# Binding an acidic sheet on a Nannocystis tryptophan synthase alpha chain

The target was a sequence annotated as the tryptophan synthase alpha chain of Nannocystis, possibly a single domain of it. Its site was a stretch of strands rich in aspartate and glutamate, bordered by small and nonpolar residues and by proline-containing loops.

Target sequence: MRGASLFGSFVFVSSLALGSCGPPPPPGYCAGPVCGCSGGDNCVLDCPAAGCDAECHDVSNCDAGCGDMCNLSCHNNSNCDLECGDACSVDCESVSNCEVACGADCAVDCRNLSNCDVVMISGEASCEGVGSCEIRCALPDGSTEPASDCGDGRFSCPVGSC

Starting design, an 82-residue minibinder: NFLFFRIYMTVKQVKEYVKKIKPDSIKEREDDGYAKLRVVATPEQAKEILEYLSKSPNLTLRGREYPGFSVVEIYVAADDDQ

In silico complex, binder last:
């Protein structure tokens, strides 16, 4: 996109119309509480309701979010960035990178990944076949600390809850 | 002079700004036509980031607030000079 000059002795050099950049990521598809995306390059899924089932697969990047009590599934992608509320179940499988933020009482399962990175207030996460598994517990002051290592690739929050 | 320009921010400039805020974490990835930053921060830090960056027209911002922390996602649209 090109600049447009404007006029006058208090010339507004209205600098270039600055909206010339690429488009936002295309949204996924939701039919009520069931959302999905597959077969594209990038996908954004936003399901505002509680109890959503969201699945993203065979894409390059998937950004998905939902409310409480959701089931999020992400597989066969390059990257997944997932946000969920309380009491969610999140499954990441066969992706390069999975990053999850969740509230309380979450269950996160990472399988066959290069990197699994989870921040949650409370819940459990498991890593199987994961190169780097970083599970952190969110503290009330906005910092995080490493989750309790419960053995066998299982981690829990808050710390000490194994 | 009363003229202020809105300026595109590059990925590097966004990263430099966010690092000064000192959030819990910053993660970056490349999308088709975009760079994306994912920031874990306090709700206060997230609000500050969102207010400041909302002035840049090449950024798309999403935020989600949890008790005690927030996640801010920053999509930086590419420019030919990036």
């Amino acid at each position: 996109m090109r600049g447009a000059s404007l006029f006058g002795s208090f010339v507004f050099v209205s600098s270039l119309a600055l909206g010339s950049c690429g488009p936002p990521p295309p949204p996924g598809y939701c039919a009520g509480p069931v959302c999905g995306c597959s077969g594209g390059d990038n996908c954004v899924l936003d399901c505002p309701a509680a109890g959503c089932d969201a699945e993203c697969h065979d894409v390059s990047n998937c950004d998905a979010g939902c409310g409480d009590m959701c089931n999020l599934s992400c597989h066969n992608n390059s990257n997944c960035d997932l946000e969920c509320g309380d009491a969610c179940s999140v499954d990441c499988e066969s992706v390069s990178n999975c990053e999850v933020a969740c509230g309380a009482d979450c269950a996160v399962d990472c399988r066959n990944l290069s990197n699994c990175d989870v921040v949650m207030i409370s819940g459990e996460a498991s890593c199987e076949g994961v190169g780097s598994c970083e599970i952190r517990c969110a503290l009330p002051d906005g910092s995080t600390e490493p989750a309790s290592d419960c053995g066998d690739g299982r981690f829990s929050c808050p710390v000490g809850s194994c | 002079n009363f003229l202020f320009f809105r300026i595109y921010m590059t990925v590097k400039q966004v990263k430099e700004y966010v690092k000064k805020i000192k959030p819990d974490s910053i993660k970056e990835r490349e999308d088709d036509g975009y760079a994306k930053l994912r920031v874990v921060a306090t709700p206060e830090q997230a609000k500050e980031i969102l207010e400041y960056l909302s002035k840049s027209p090449n950024l798309t911002l999403r935020g989600r607030e949890y008790p005690g922390f927030s996640v801010v996602e920053i999509y930086v649209a590419a420019d030919d000079d990036q």

All structures and effects on binding were computational judgments of a modelled interface, not measurements. Each variant was made from, and compared with, the best design so far, called the working design.

## 1. L3F + Y8W + K36S

The binder's Leu3 and Tyr8 had no stable target contact, while Lys36 formed salt bridges with target Asp63 and Asp81. With these substitutions in place, predicted binding was much weaker.

The complex could not be modelled reliably. Serine cannot neutralize the aspartates, a plausible cause, although the new aromatics may have contributed.

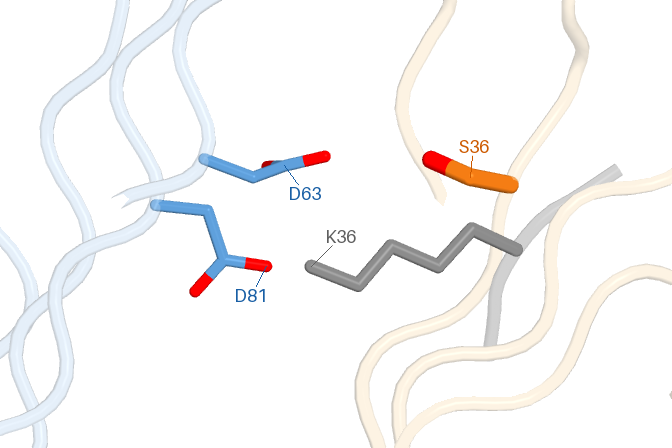
K36S beside Asp63 and Asp81, with the old side chain gray, the new one orange and target residues blue. In every panel, a dashed line is a polar contact in that particular model; the text counts only contacts that most of the models share.

## 2. L3H + K36A + Y75L

Besides changing Leu3 and Lys36, this variant replaced binder Tyr75, which lay against target Pro25 and hydrogen-bonded to Asp63. The substitutions reduced predicted affinity.

The binder shifted, His3 and Ala36 made no lasting contact, and Leu75 only grazed target Asp63. That carboxylate had lost both a countercharge and a hydroxyl partner, which probably explained the decline.

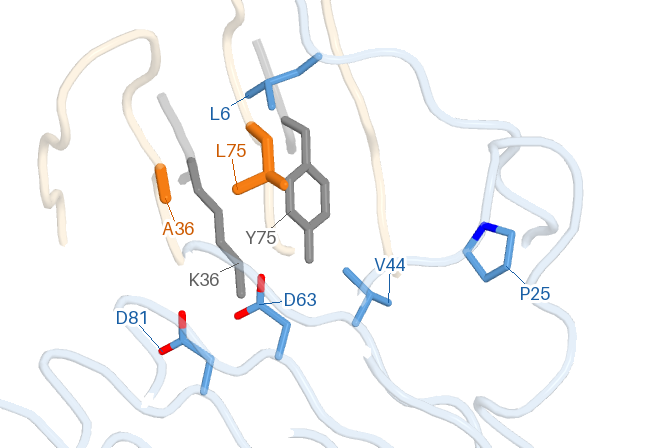
Y75L and K36A with target Pro25, Asp63 and Asp81.

## 3. D31H + T42F

Binder Asp31 touched target Asn42 and hydrogen-bonded to Asn61, close to the like-charged Asp63. Binder Thr42 rested on target Gly142. The computed hold on the target became much looser.

No dependable binding arrangement emerged. A lost hydrogen bond or crowding by either ring could have been responsible.

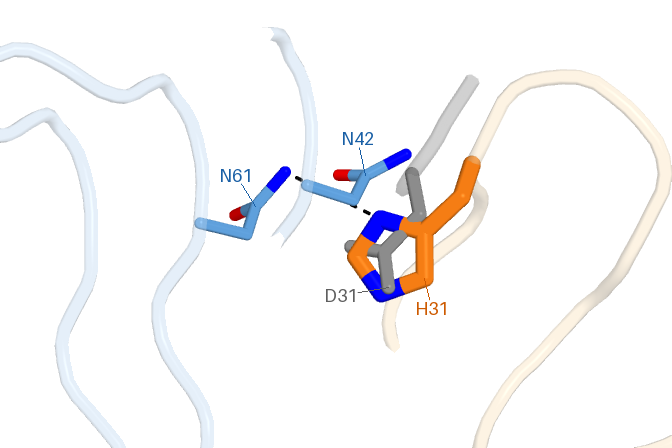
D31H with target Asn42 and Asn61.

## 4. R64F + Y66F

Binder Arg64 hydrogen-bonded to the backbone of target Cys66 and touched Cys84. Binder Tyr66 covered target Cys84, Ala101, Cys102 and Gly103, bonding to the backbone of Cys84 and Ala101. With both replaced, predicted binding went up, and this became the working design.

In a shifted pose, Phe66 covered the same patch, while Phe64 and binder Val71 met target Glu83. Nonpolar coverage apparently mattered more here than the surrendered hydrogen bonds, though neither substitution was tested alone.

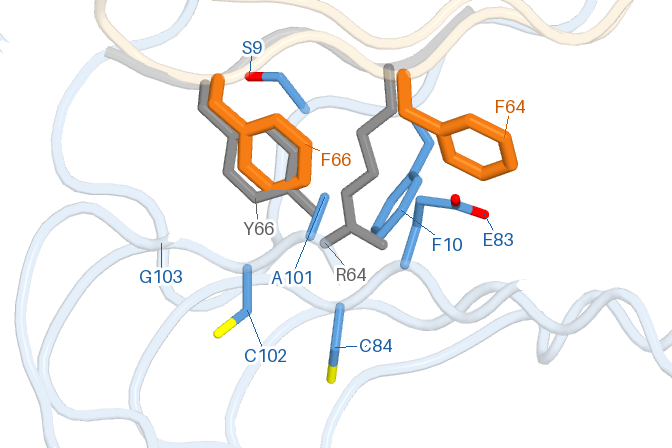
Y66F and R64F with target Glu83, Cys84 and Ala101 to Gly103.

## 5. D24E + G63A

Binder Asp24 formed a salt bridge with target Arg136 and a hydrogen bond with Thr144; binder Gly63 brushed target Phe10. Against the working design, the pair raised predicted affinity and was carried forward.

Glu24 gave up the salt bridge but lay along target Ser143 and Thr144, bonding to both the side chain and backbone of Thr144. Its extra reach may have suited this strand. Ala63 remained peripheral, but could have stabilized its own strand.

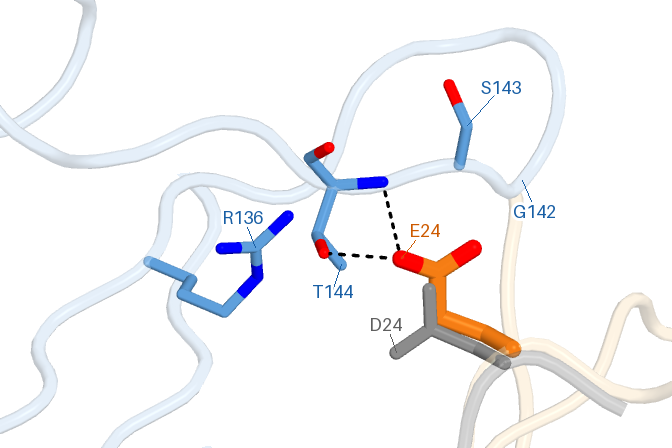
D24E with target Arg136, Ser143 and Thr144.

## 6. R29Q + G68Y

Binder Arg29 lay against target Asn61 and Asn79 and paired with Asp63 and Asp81. Binder Gly68 skimmed the target's Leu139 to Gly142 segment. With these substitutions, predicted binding was weaker.

Gln29 made only a hydrogen bond to target Asn61, while Tyr68 settled against Ile121, Ala138, Leu139 and Pro140. The lost charge pairing seemed to outweigh the added packing.

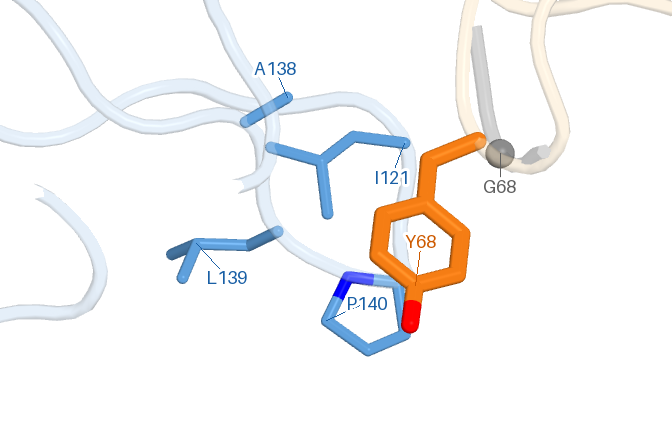
G68Y with target Ile121, Ala138, Leu139 and Pro140.

## 7. L59V + G68Y + A77K

Binder Leu59 had no regular target contact, Gly68 skimmed the same segment, and Ala77 lightly touched target Gly22. The substitutions enhanced predicted affinity, and all entered the working design.

The pose shifted, and Val59 stayed clear of the target while Lys77 met its Cys21. Tyr68 filled the same nonpolar patch as in variant 6, with binder Phe69 again trading target Ile121 for Ala101. This suggested that R29Q had caused the earlier loss, without isolating tyrosine's contribution.

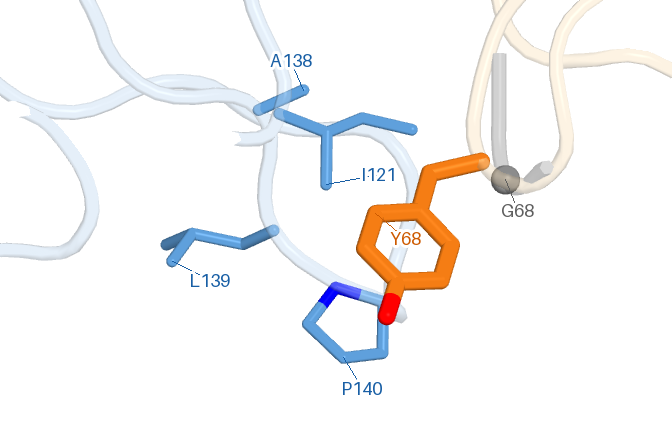
G68Y against target Ile121 and Ala138 to Pro140.

## 8. K36Y + E65M + F66L

Binder Lys36 paired with target Asp63 and Asp81, Glu65 brushed Ser9 and Phe10, and Phe66 covered the patch around Cys84. The modelled hold on the target loosened.

Tyr36 touched both aspartates and hydrogen-bonded to Asp81, but supplied no charge. Leu66 retained only target Cys102. A new backbone hydrogen bond between Met65 and target Val11 apparently could not make up for these losses.

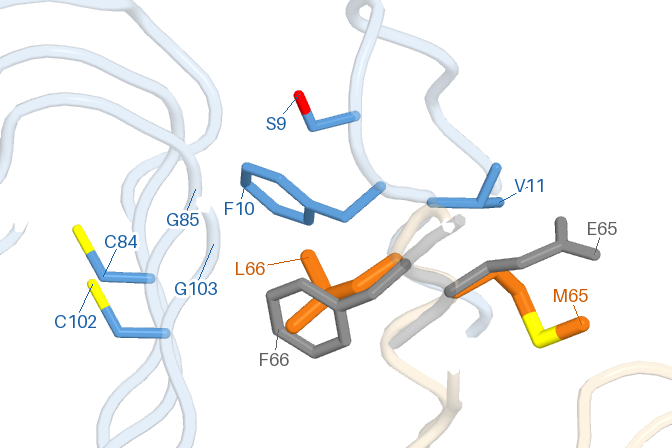
F66L and E65M with target Ser9 to Val11, Cys84 and Cys102.

## 9. Y68Q + Y75V

Binder Tyr68 occupied the patch around target Leu139; Tyr75 lay against target Pro24 and Pro25 and bonded to Asp63. With both replaced, predicted binding went down sharply.

Gln68 kept much of its contact, missing target Ala138, but Val75 disengaged. The binder moved, and its Asp31 lost the bond to target Asn61. As in variant 2, an aliphatic residue at 75 seemed unable to link the prolines and the aspartate.

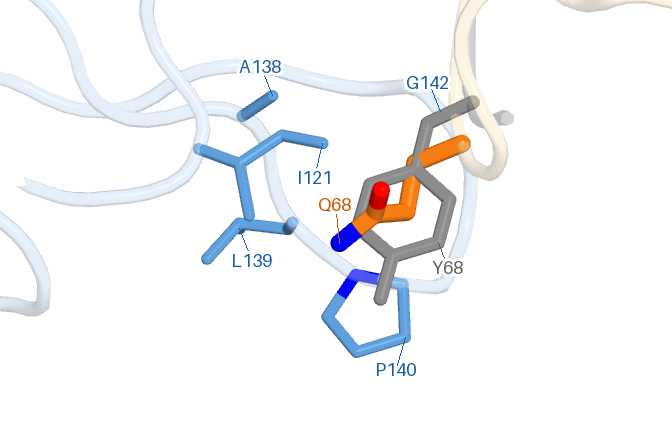
Y68Q with target Ile121 and Ala138 to Pro140.

## 10. E24K + F69L

Binder Glu24 bonded to target Thr144, and Phe69 spanned target Ala101, Val119 and Ala138. Relative to the working design, the pair lowered predicted affinity.

In a shifted pose, Lys24 bonded to the backbone of target Gly142 instead, and Leu69 reached only Val119. Reduced coverage and a positive charge near target Arg136 were both plausible penalties.

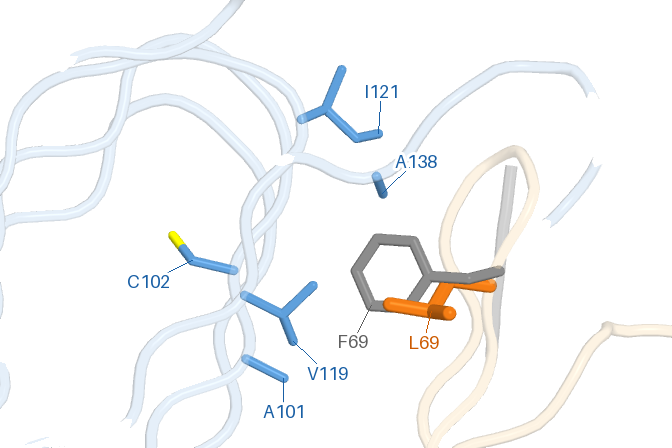
F69L with target Ala101, Val119 and Ala138.

## 11. R6L + Y34F + P57K

Binder Arg6 and Pro57 lightly touched target Leu18, with Pro57 also near Ala17. Binder Tyr34 bonded to the backbone of target Gly22 and rested on Pro24. With these substitutions, predicted binding was about the same, and the working design stood.

Leu6 lost contact, Phe34 merely brushed target Asn42, and Lys57 grazed Cys21. These peripheral interactions, including the tyrosine's hydrogen bond, appeared dispensable.

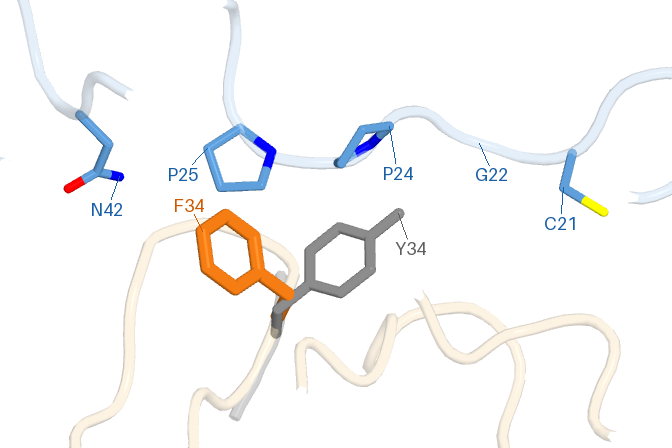
Y34F with target Gly22, Pro24 and Asn42.

## 12. D31Y + F69M

Binder Asp31 bonded to target Asn61 despite the nearby Asp63, while Phe69 spanned the patch around target Val119. The substitutions reduced predicted affinity.

Tyr31 lay against target Asn42 and Asn61 and hydrogen-bonded to Asp63, but binder Arg29 switched its salt bridge from Asp63 to Glu99. Met69 missed target Ala101. Relieving a repulsion may have come at the cost of a better charge pair and fuller packing.

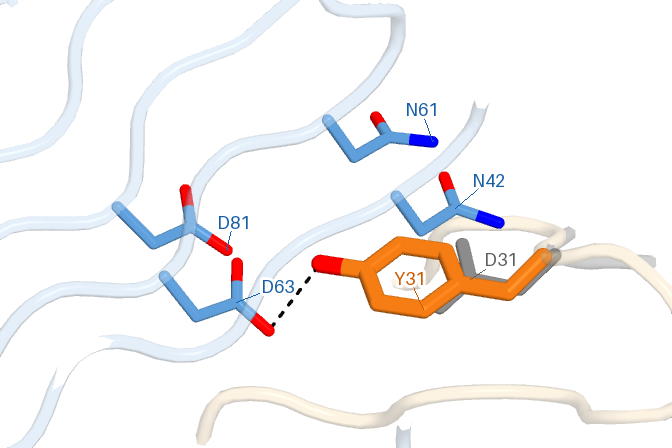
D31Y with target Asn42, Asn61 and Asp63.

## 13. E65L + F69H

Binder Glu65 lay at the margin by target Ser9 and Phe10, and Phe69 covered target Ala101, Val119 and Ala138. The computed hold on the target was looser.

Leu65 stayed marginal. His69 bonded to the backbone of target Cys102 and touched Val119, Ile121 and Ala138, while binder Glu24 lost its backbone bond to Thr144. Like leucine and methionine, histidine missed Ala101, suggesting that phenylalanine fitted this surface best.

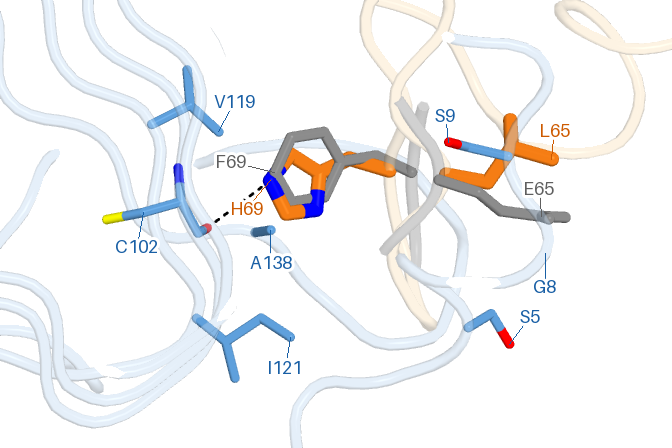
F69H and E65L with target Ser9, Cys102, Val119, Ile121 and Ala138.

## 14. R38Y + Y68N

Binder Arg38 lay against target Asp81 and formed salt bridges with Glu83 and Glu99; Tyr68 covered the patch around target Leu139. With both replaced, predicted binding fell steeply.

The model found no trustworthy placement for the binder. Removing a positive charge among carboxylates was a likely cause, perhaps compounded by the small, polar Asn68.

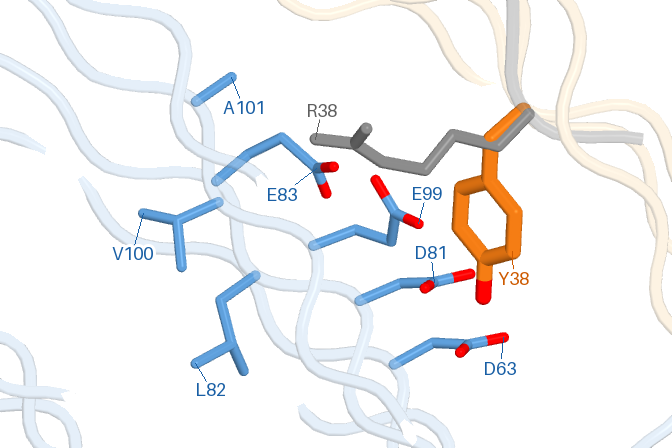
R38Y, overlaid on the working design's pose, with target Asp81, Glu83 and Glu99.

## 15. E24Y + E65L + V71K

Binder Glu24 bonded to target Thr144, Glu65 brushed Ser9 and Phe10, and Val71 touched Glu83. Against the working design, the substitutions greatly lowered predicted affinity.

The complex was too uncertain for contacts to explain the result. Lysine might have seemed suited to target Glu83, but its effect could not be separated from the others.

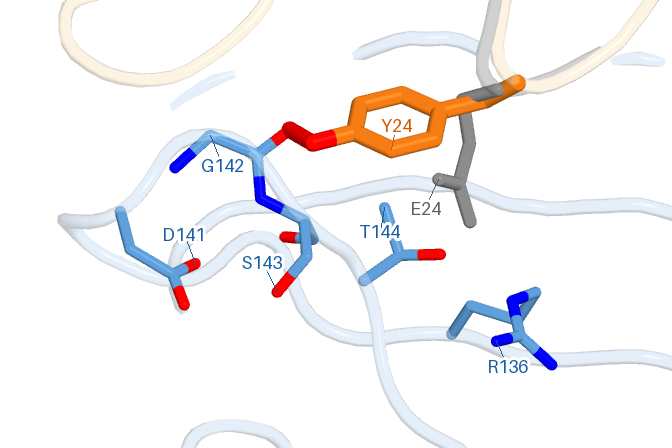
E24Y with target Arg136, Ser143 and Thr144.

## What this target wanted from a binder

Variant 7 was the best overall, carrying D24E + L59V + G63A + R64F + Y66F + G68Y + A77K. Its interface was modelled with confidence, and its predicted binding far exceeded that of the starting design.

Final sequence: NFLFFRIYMTVKQVKEYVKKIKPESIKEREDDGYAKLRVVATPEQAKEILEYLSKSPNVTLRAFEFPYFSVVEIYVKADDDQ

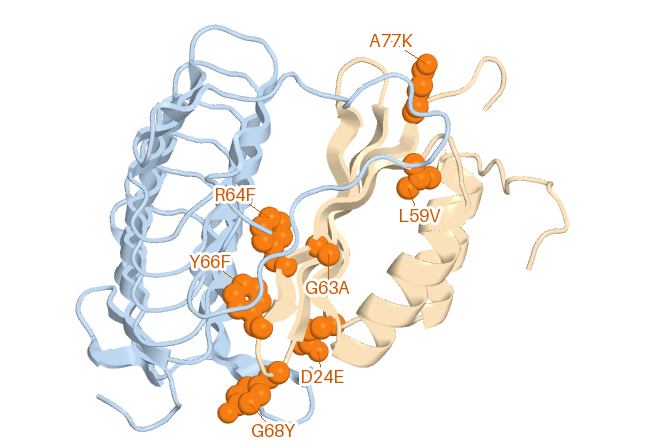
The final complex, with the target pale blue, the binder pale orange and side chains that differ from the start as orange spheres.

The predictions favored positive charge across the acidic strands. Binder Arg29 and Lys36 paired with target Asp63 and Asp81, and Arg38 with Glu83 and Glu99. The untested Lys27 and Arg62 extended this pattern.

Beside that region, they favored aromatic coverage: binder Phe64 against target Glu83, Phe66 over Cys84 and Ala101 to Gly103, Tyr68 against Ile121 and Ala138 to Pro140, and Phe69 across Ala101, Val119 and Ala138. Where hydrogen bonds and packing met, they favored Tyr75 between the target's prolines and Asp63, and Glu24 at its Thr144. Binder positions 6, 34 and 57 seemed tolerant.

The changes to avoid, by these predictions, were neutralizing binder positions 29, 36 or 38, replacing the rings at 66, 68, 69 or 75 with nonaromatic or more polar residues, and putting a ring in place of Asp31. Because substitutions always came in groups, each of these preferences remained an inference.